# Designing a minibinder against a DoxX family protein

The target was a DoxX family protein.

Target sequence: MKDVGLLIARLIAGSLVAGHGAQKLFGWFEGPGWEKWTGMTESMMGMRPGRFWGGMQAVGEFGGGVLAALGLMNPIGPIAIVGTMLAASYKGHWGKPIWASKGGAELSVSFLATAVVVGSQSPGRYSLDSLLGVRLPRWLTAVTVLGTVALLAETVRPTLTPRLFPAPEAPEPVQPPEQ

Starting binder sequence: MNIYEVIVEFIIKQYKDGKLNDEQYDNMMKNAYTIAKRYSKKYGDVDFDDNPDLLELLEADLLDEVDQFDQMQV

Computed backbone of the complex, before any changes:
């Protein structure tokens, strides 16, 4: 019953990843919400502009999770999950032991593995793609992959975003008490 | 102390307490002015030496932000 197993995997992983997106976008489930998350993206992960990078992460998780859970427009959802989980592993959890209890990437890597499995095959007969007869054109899949790779490359080695969104010049630093 | 100075001391303390790794510390220090701008919208231009209740609130907000980041699994 591989179609039932695929349905269960998509529903669980997709809805949990979407939940993480909702934490970032809407503050659901005691999450930070948009303002705090985009600020943390800049301050904690050094990703500038925080609204762009934090927004791409949050929207990718929410949208990717919902699409994966529904089995809709496959494999856009799984590709977005792979991209966001790689970004989270590199910028959020890098340099820590792998275990979630130690702040590591254990959960991100687990979602990434599940998304690779889901995205590399048909969404199964219990998917909205199957019910609605949706077949995503291959060029759209290719564009989605290339766009995701480009965003990840910019995450690893920023070249374009510093040119388009230069950091504002800081005012004179506040003088320390002892100068 | 102004808000920028409070934030810088907060970052140093979190690093010494082991709540920030080297990369997080470096990122937060480089962005301390941006963090100060973000919190200035809430607290304004305040001398925190003269306003210990506001200092306590700011430090609680900053700690909550670091703790939420630590708790986020993705």
């Amino acid at each position: 019953m591989k179609d039932v197993g695929l349905l269960i995997a998509r529903l669980i992983a997709g809805s949990l990843v979407a939940g993480h997106g909702a934490q970032k976008l809407f503050g659901w489930f005691e999450g930070p919400g948009w303002e705090k998350w985009t600020g943390m993206t800049e301050s904690m992960m050094g990703m500038r502009p925080g609204r762009f990078w934090g927004g791409m992460q949050a929207v990718g998780e929410f949208g990717g999770g919902v699409l994966a859970a529904l089995g809709l427009m496959n494999p856009i959802g799984p590709i977005a999950i792979v991209g966001t989980m790689l970004a989270a592993s590199y910028k959020g959890h890098w340099g820590k032991p792998i275990w979630a209890s130690k702040g590591g990437a254990e959960l991100s890597v687990s979602f990434l593995a599940t998304a690779v499995v889901v995205g590399s095959q048909s969404p199964g007969r219990y998917s909205l793609d199957s019910l609605l007869g949706v077949r995503l054109p291959r060029w759209l899949t290719a564009v989605t992959v290339l766009g995701t790779v480009a965003l990840l490359a910019e995450t690893v080695r920023p070249t374009l975003t510093p040119r388009l969104f230069p950091a504002p010049e800081a005012p004179e630093p506040v003088q320390p008490p002892e100068q | 102390m102004n808000i920028y100075e409070v934030i810088v001391e907060f970052i140093i303390k979190q690093y010494k307490d082991g709540k920030l790794n080297d990369e997080q510390y470096d990122n937060m220090m480089k962005n301390a002015y941006t963090i100060a701008k973000r919190y200035s919208k809430k607290y304004g231009d305040v001398d925190f030496d003269d306003n210990p209740d506001l200092l306590e609130l700011l430090e609680a907000d900053l700690l909550d932000e670091v703790d939420q980041f630590d708790q986020m699994q993705v």

No experimental measurements were used; all structures and binding effects are computational predictions.

## Trial 1

The binder's asparagine 21 was changed to threonine, isoleucine 35 to valine and glutamine 68 to asparagine. Under this variant, interaction with the target was predicted to be disfavored, and the starting binder remained the working design.

Gln68, in the binder's third helix, had hydrogen-bonded to target Lys36 and the Glu30 backbone, while second-helix Ile35 had rested on target Ser43. Shorter side chains may not reach these partners, but the variant could not be placed reliably.

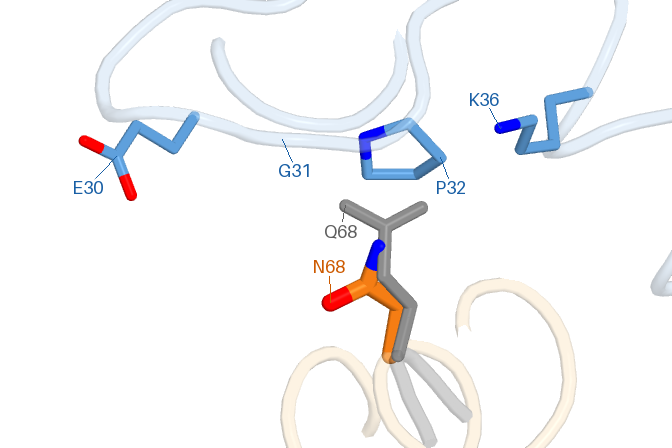
Binder glutamine 68 to asparagine beside target Glu30, Gly31, Pro32 and Lys36, with the old side chain gray, the new one orange and target residues blue. Throughout, dashed lines are the polar contacts of just the one model drawn; the discussion ignores those that don't recur across predictions.

## Trial 2

Asparagine 2 became leucine, glutamine 24 became glutamate and lysine 37 became isoleucine. The predicted effect on binding was favorable, and all three mutations entered the working design.

In the binder's second helix, Gln24 had only grazed target Met44 and Lys96. Glutamate packed against the methionine and formed a salt bridge with the lysine. Binder Leu2 made no lasting contact, Ile37 brushed target Pro168, and Gln68 lost its hydrogen bonds. The charge pair plausibly helped, though it was not tested alone.

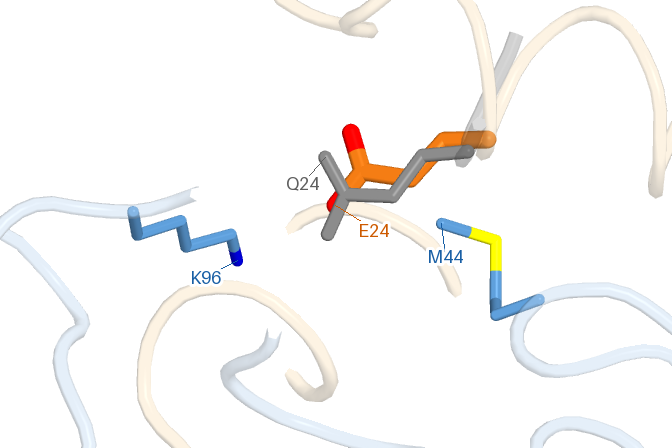
Binder glutamine 24 to glutamate, with target Met44 and Lys96.

## Trial 3

Methionine 28 became glutamine and threonine 34 became serine, both in the second helix. The computed verdict was reduced binding, so neither was kept.

Binder Met28 had packed against target Met44 and shared a backbone hydrogen bond with Ser43. Glutamine merely rested on Ser43, and binder Glu24 and Asn27 also lost their hold on Met44. A polar amide probably suits this greasy spot poorly. Position 34 touched the target only lightly with either side chain.

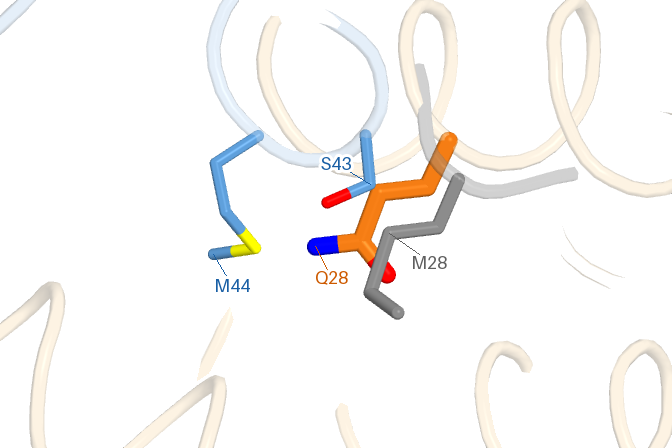
Binder methionine 28 to glutamine, with target Ser43 and Met44.

## Trial 4

Tyrosine 25 became methionine, glutamate 65 became glutamine and valine 74 became glutamate. In this variant, the modelled interaction was greatly weakened, and the working design stood.

The binder's terminal Val74 had nestled among target His20, Met85, Leu107, Ser108 and Phe111. Glutamate added hydrogen bonds but lost Met85 and Phe111, suggesting that charge fits this largely hydrophobic pocket badly. Binder Met25 also gave up tyrosine's contacts with the target's proline-rich tail, whereas Gln65 preserved those of glutamate.

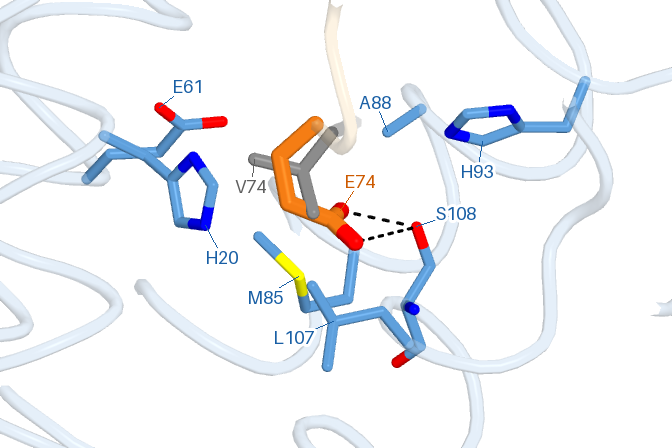
Binder valine 74 to glutamate, with target residues including His20, Met85, Leu107 and Ser108.

## Trial 5

Methionine 28 became glutamine and tyrosine 33 became alanine. Interaction with the target was predicted to be disfavored, and both mutations were dropped.

The second-helix ring of binder Tyr33 had lain against target Pro168, Ala170 and Pro171; alanine only skimmed Glu169. Aromatic rings stack well on prolines, which a methyl group cannot imitate. Binder Gln28 again loosened the packing around target Met44, so either mutation could have contributed.

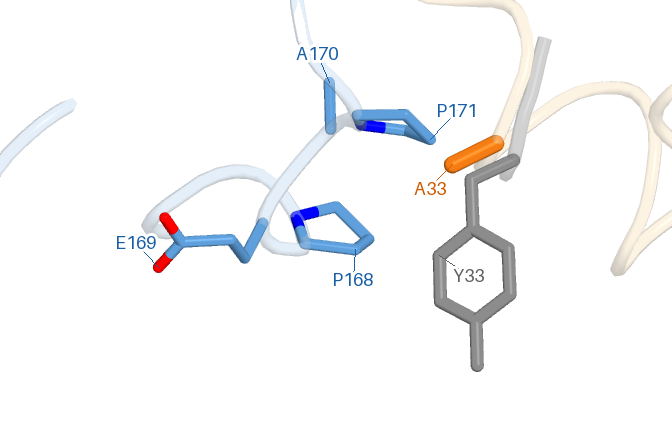
Binder tyrosine 33 to alanine, with target Pro168, Glu169, Ala170 and Pro171.

## Trial 6

Asparagine 27 became aspartate and tyrosine 33 became phenylalanine. The expected effect on binding was detrimental, leaving the working design unchanged.

Binder Phe33 kept tyrosine's packing, so those contacts did not need the hydroxyl. Second-helix Asn27, however, had hydrogen-bonded to the backbone of target Met44 and packed against Met44 and Gly46, while aspartate made only glancing contact. Aspartate cannot donate a hydrogen bond to a backbone carbonyl, making it the likelier cause.

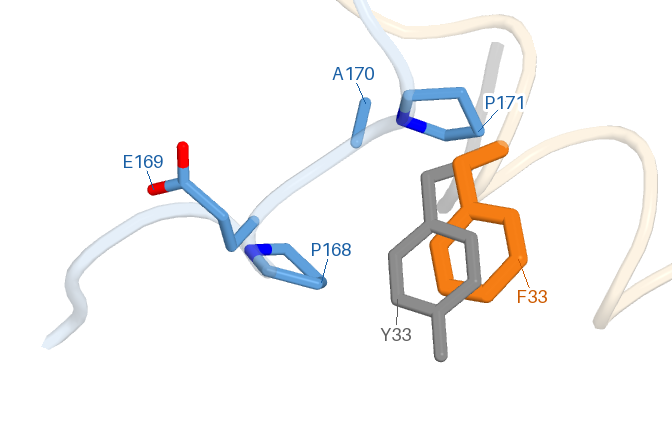
Binder tyrosine 33 to phenylalanine, with target Pro168, Glu169, Ala170 and Pro171.

## Trial 7

Tyrosine 25 became aspartate and phenylalanine 69 became tryptophan. The computed verdict was sharply reduced binding, and the variant was discarded.

Third-helix Phe69 of the binder had sat against target Met40, Met44 and Met45, whose flexible side chains mold well around a ring. Tryptophan may have been too large, and aspartate removed the binder ring that had met target Pro176 and Pro177. Without a trustworthy model of the complex, both explanations remained tentative.

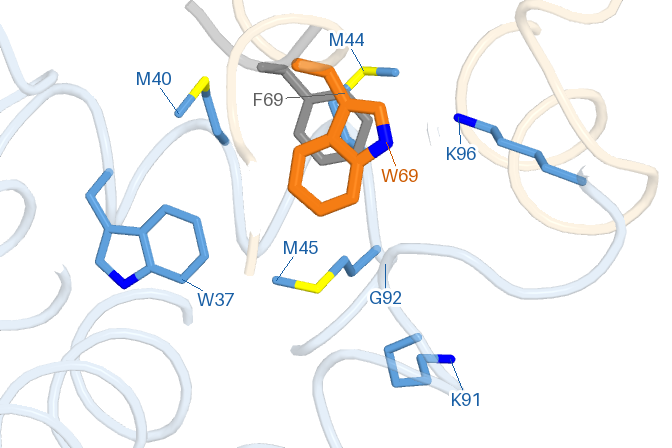
Binder phenylalanine 69 to tryptophan, with target residues including Met40, Met44 and Met45.

## Trial 8

In the second helix, glutamate 23 became valine, asparagine 27 became tryptophan and arginine 38 became serine. The modelled interaction was weakened, so none was retained.

Binder Trp27 covered target Met44, Met45 and Gly46 but lost asparagine's hydrogen bond, and binder Met28 and Asn31 lost their bonds to the target backbone too. Bulk apparently did not replace this polar network. Binder Ser38 no longer reached target Gly39, and position 23 stayed peripheral.

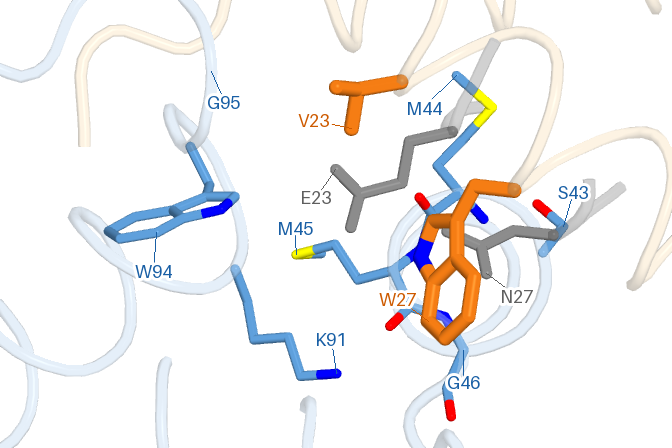
Binder asparagine 27 to tryptophan and glutamate 23 to valine, with target residues including Met44, Met45, Gly46 and Trp94.

## Trial 9

Valine 8 became tryptophan and glutamate 65 became aspartate. Under this variant, interaction was predicted to be disfavored, and the working design stayed.

Third-helix Glu65 of the binder had packed against target Met40 and hydrogen-bonded to Ser43. The shorter aspartate traded both for a salt bridge with target Lys36, possibly a poor exchange. In the binder's first helix, Trp8 lost valine's faint contact with target Val174.

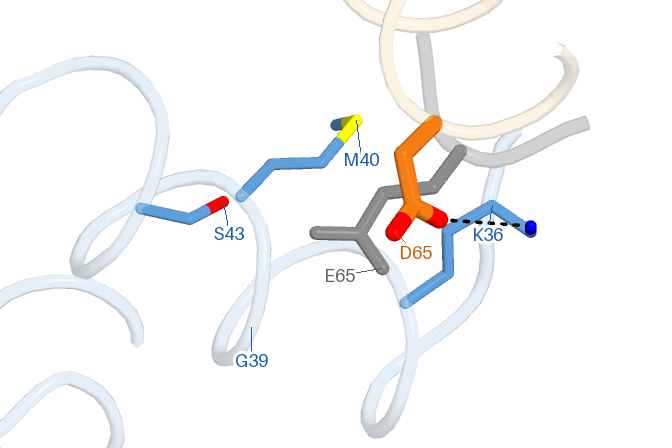
Binder glutamate 65 to aspartate, with target Lys36, Gly39, Met40 and Ser43.

## Trial 10

Tyrosine 15 became leucine and valine 74 became glutamine. The predicted effect on binding was strongly detrimental, and neither was kept.

First-helix Tyr15 of the binder had lain along target Pro176, Pro177 and Gln179. Leucine removed that ring, while glutamine offered a longer, polar side chain to Val74's pocket. Either might have hurt, but the binder's position was too uncertain to tell.

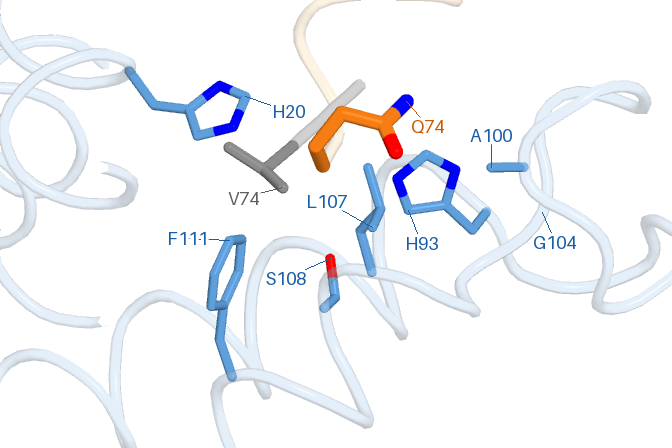
Binder valine 74 to glutamine, with target residues including His20, Leu107, Ser108 and Phe111.

## Trial 11

Asparagine 31 became serine and isoleucine 35 became methionine. The computed verdict was improved binding, and both joined the working design.

Binder Ser31 kept the hydrogen bond to the backbone of target Glu42 and added packing against Ser43, which Met35 touched as isoleucine had. Binder Asn27, Thr34 and Phe69 gained contacts with target Met45, Glu42 and Gly92, respectively. Together, a smaller side chain and a more flexible one may have let the second helix settle closer.

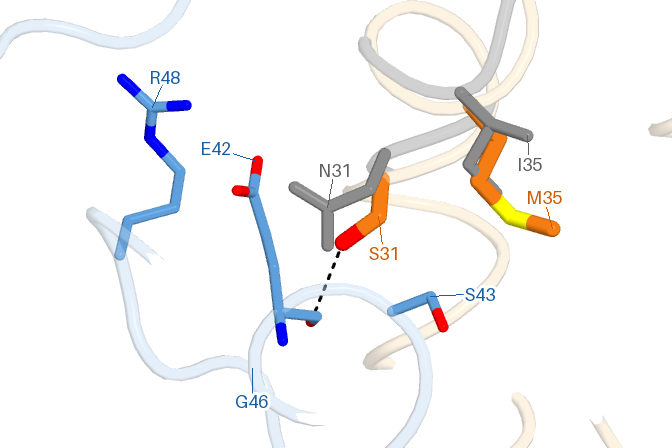
Binder asparagine 31 to serine and isoleucine 35 to methionine, with target Glu42, Ser43, Gly46 and Arg48.

## Trial 12

Leucine 20 became isoleucine and valine 66 became tyrosine. In this variant, the modelled interaction was greatly weakened, so both were rejected.

Binder Leu20, in a loop, and Val66, in the third helix, had each just brushed target Met44. Tyrosine did no more, and isoleucine instead made a backbone hydrogen bond to target Gln179. Binder Asn27 and Met28 lost contacts around target Met44. The bulky ring may have disturbed the binder's own packing, but the direct contacts hardly explained so large a change.

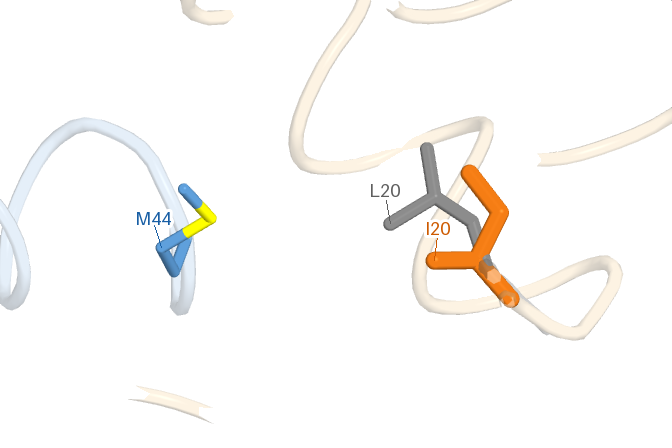
Binder leucine 20 to isoleucine, with target Met44.

## Trial 13

Tyrosine 33 became arginine and glutamine 68 became asparagine. Interaction was predicted to be strongly disfavored, and the working design was unchanged.

Binder Arg33 left the target stretch from Pro168 to Pro171, and Asn68 lost glutamine's packing against target Pro32 and Met40. Binder Asn27 also came away from target Met44 and Met45. New polar contacts elsewhere apparently could not offset the lost packing.

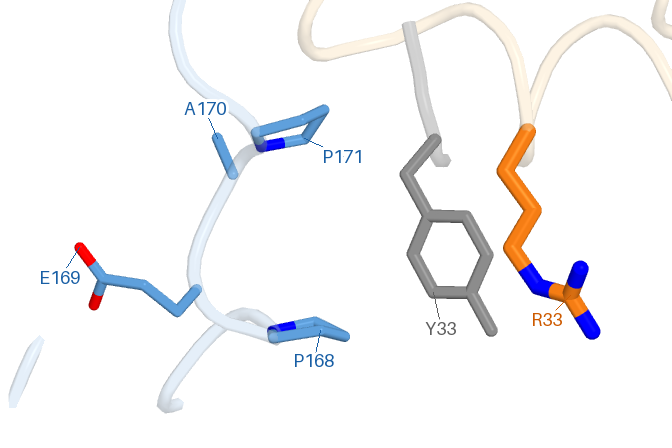
Binder tyrosine 33 to arginine, with target Pro168, Glu169, Ala170 and Pro171.

## Trial 14

Valine 66 became isoleucine and glutamine 68 became methionine. The expected effect on binding was favorable, and the working design took both.

With an extra carbon, binder Ile66 packed against target Met44, which valine had only grazed. Binder Met68 lay against target Gly31, Pro32 and Lys36, where glutamine had met Pro32 and Met40. Modest extensions of nonpolar surface seemed to suit the third helix, although their contributions were not separated.

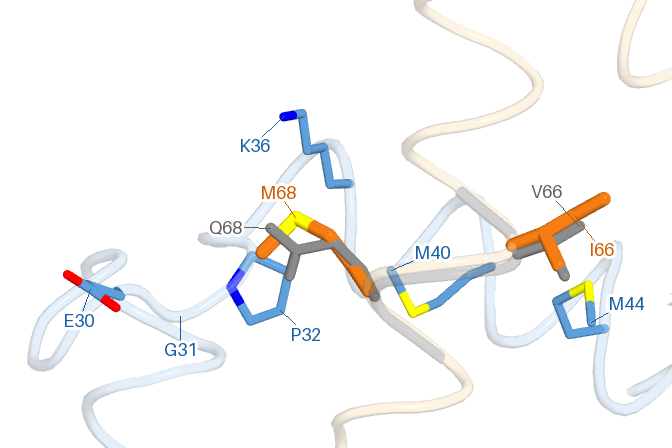
Binder glutamine 68 to methionine and valine 66 to isoleucine, with target residues including Gly31, Pro32, Lys36 and Met44.

## Trial 15

Threonine 34 became asparagine and arginine 38 became serine. The computed verdict was reduced binding, and neither was carried forward.

Binder Asn34 still hydrogen-bonded to target Glu42, but its packing shifted from there to Pro168, which binder Ile37 released. Binder Ser38 again lost target Gly39, and Phe69 lost target Met40. Arginine's reach may have helped steady this edge of the interface.

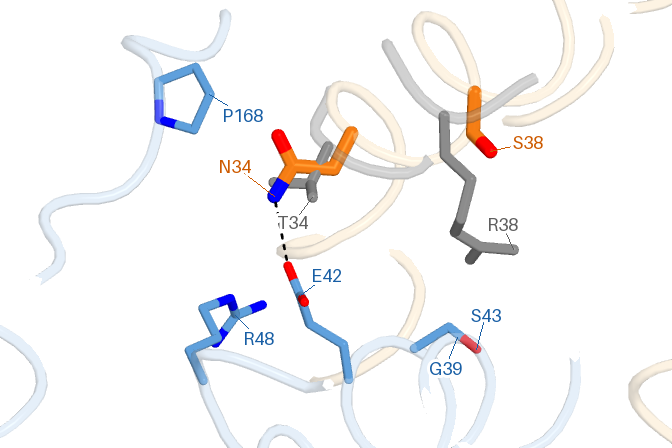
Binder threonine 34 to asparagine and arginine 38 to serine, with target residues including Gly39, Glu42 and Pro168.

## Trial 16

Tyrosine 4 became lysine, glutamate 23 became arginine and valine 74 became tyrosine. The modelled interaction was greatly weakened, and the variant was set aside.

Binder Tyr74 kept target His20 but lost valine's packing against Met85, Leu107, Ser108 and Phe111, suggesting that the ring did not fit. Binder Arg23 hydrogen-bonded to the backbone of target Tyr90 but brought positive charge near Lys91. First-helix Lys4 exchanged packing against target Pro171 for a salt bridge with Glu169.

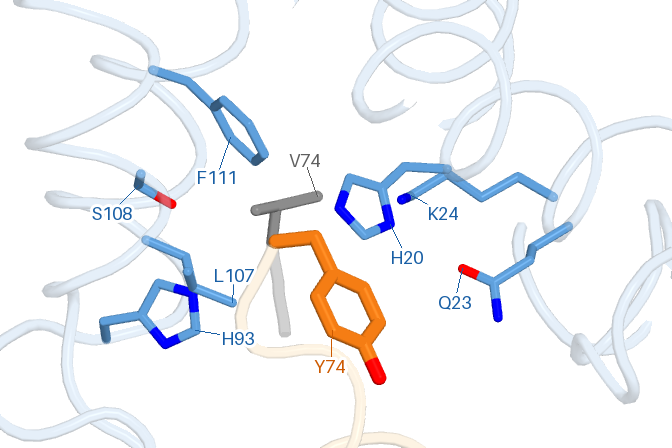
Binder valine 74 to tyrosine, with target residues including His20, Leu107, Ser108 and Phe111.

## Trial 17

Leucine 2 became arginine and threonine 34 became serine. Interaction was predicted to be essentially unaffected, so the working design was retained.

Binder position 2 made no lasting target contact either way. Binder Ser34 lost threonine's hydrogen bond and packing with target Glu42 at little apparent cost. This tolerance hinted that glutamine 28 had been the main problem in trial 3, though the background differed.

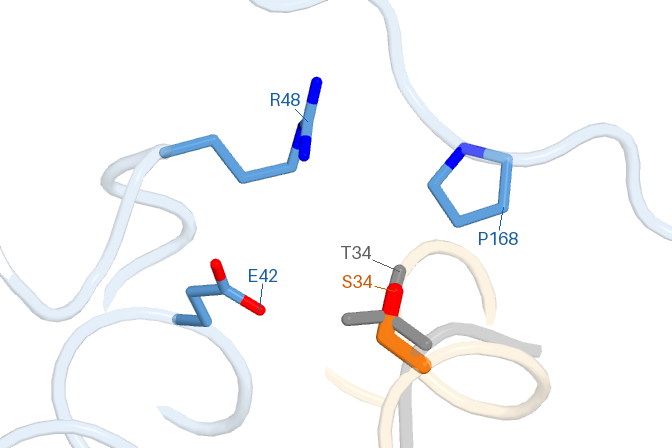
Binder threonine 34 to serine, with target Glu42, Arg48 and Pro168.

## Trial 18

Aspartate 64 became tyrosine, glutamate 65 became tryptophan and valine 74 became asparagine. The predicted effect on binding was strongly detrimental, and none was kept.

Rings replaced binder Asp64, which had formed a salt bridge with target Lys36, and Glu65, which had hydrogen-bonded to target Ser43. Asparagine made the binder's terminal side chain polar. No dependable binding arrangement emerged, so the causes could not be separated.

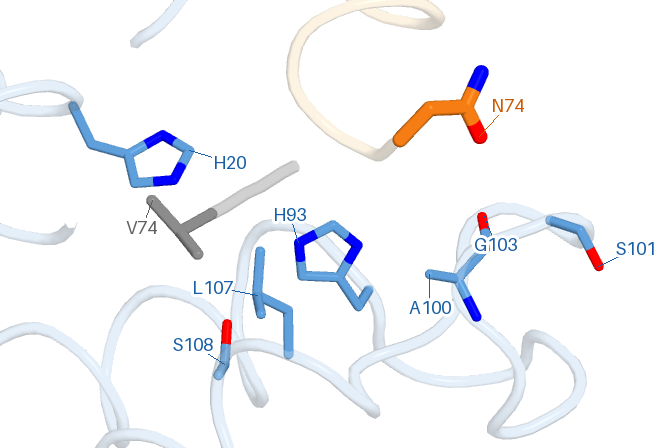
Binder valine 74 to asparagine, laid onto the earlier design's pose, with target residues including His20, Leu107 and Ser108.

## What the target wants from a binder

The best design overall came from trial 14 and carried the mutations of trials 2, 11 and 14. It was predicted to bind far better than the starting binder, with a confidently modelled interface.

Final binder sequence: MLIYEVIVEFIIKQYKDGKLNDEEYDNMMKSAYTMAIRYSKKYGDVDFDDNPDLLELLEADLLDEIDMFDQMQV

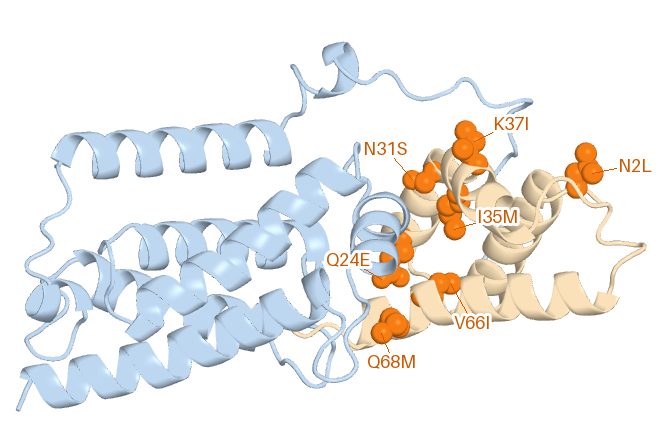
The final complex, with the target pale blue, the binder pale orange and side chains that differ from the start as orange spheres.

The predictions favored covering the target's Met40, Met44 and Met45 patch with hydrophobic binder residues: Met28, Ile66 and Phe69. Nearby, binder Met68 and Met72 covered target Pro32. A compact, nonpolar Val74 suited the pocket lined by target His20, Met85, Leu107 and Phe111, and an aromatic ring at binder position 33 suited target Pro168 to Pro171.

Around this packing, the predictions favored polar groups of the right reach. Binder Asn27 and Ser31 bonded to the target backbone, Glu65 bonded to target Ser43, and Glu24 and Asp64 paired with target Lys96 and Lys36, respectively. Flexible Met35 and long Arg38 completed the second helix's contact with target Ser43 and Gly39.

The predictions argued against polar or bulky replacements at binder position 74, large rings at 27 and 66, glutamine at 28, shortening 38, 65 or 68, and removing the tyrosine rings facing the target's proline-rich tail. Because mutations always came in groups, these preferences remained inferences.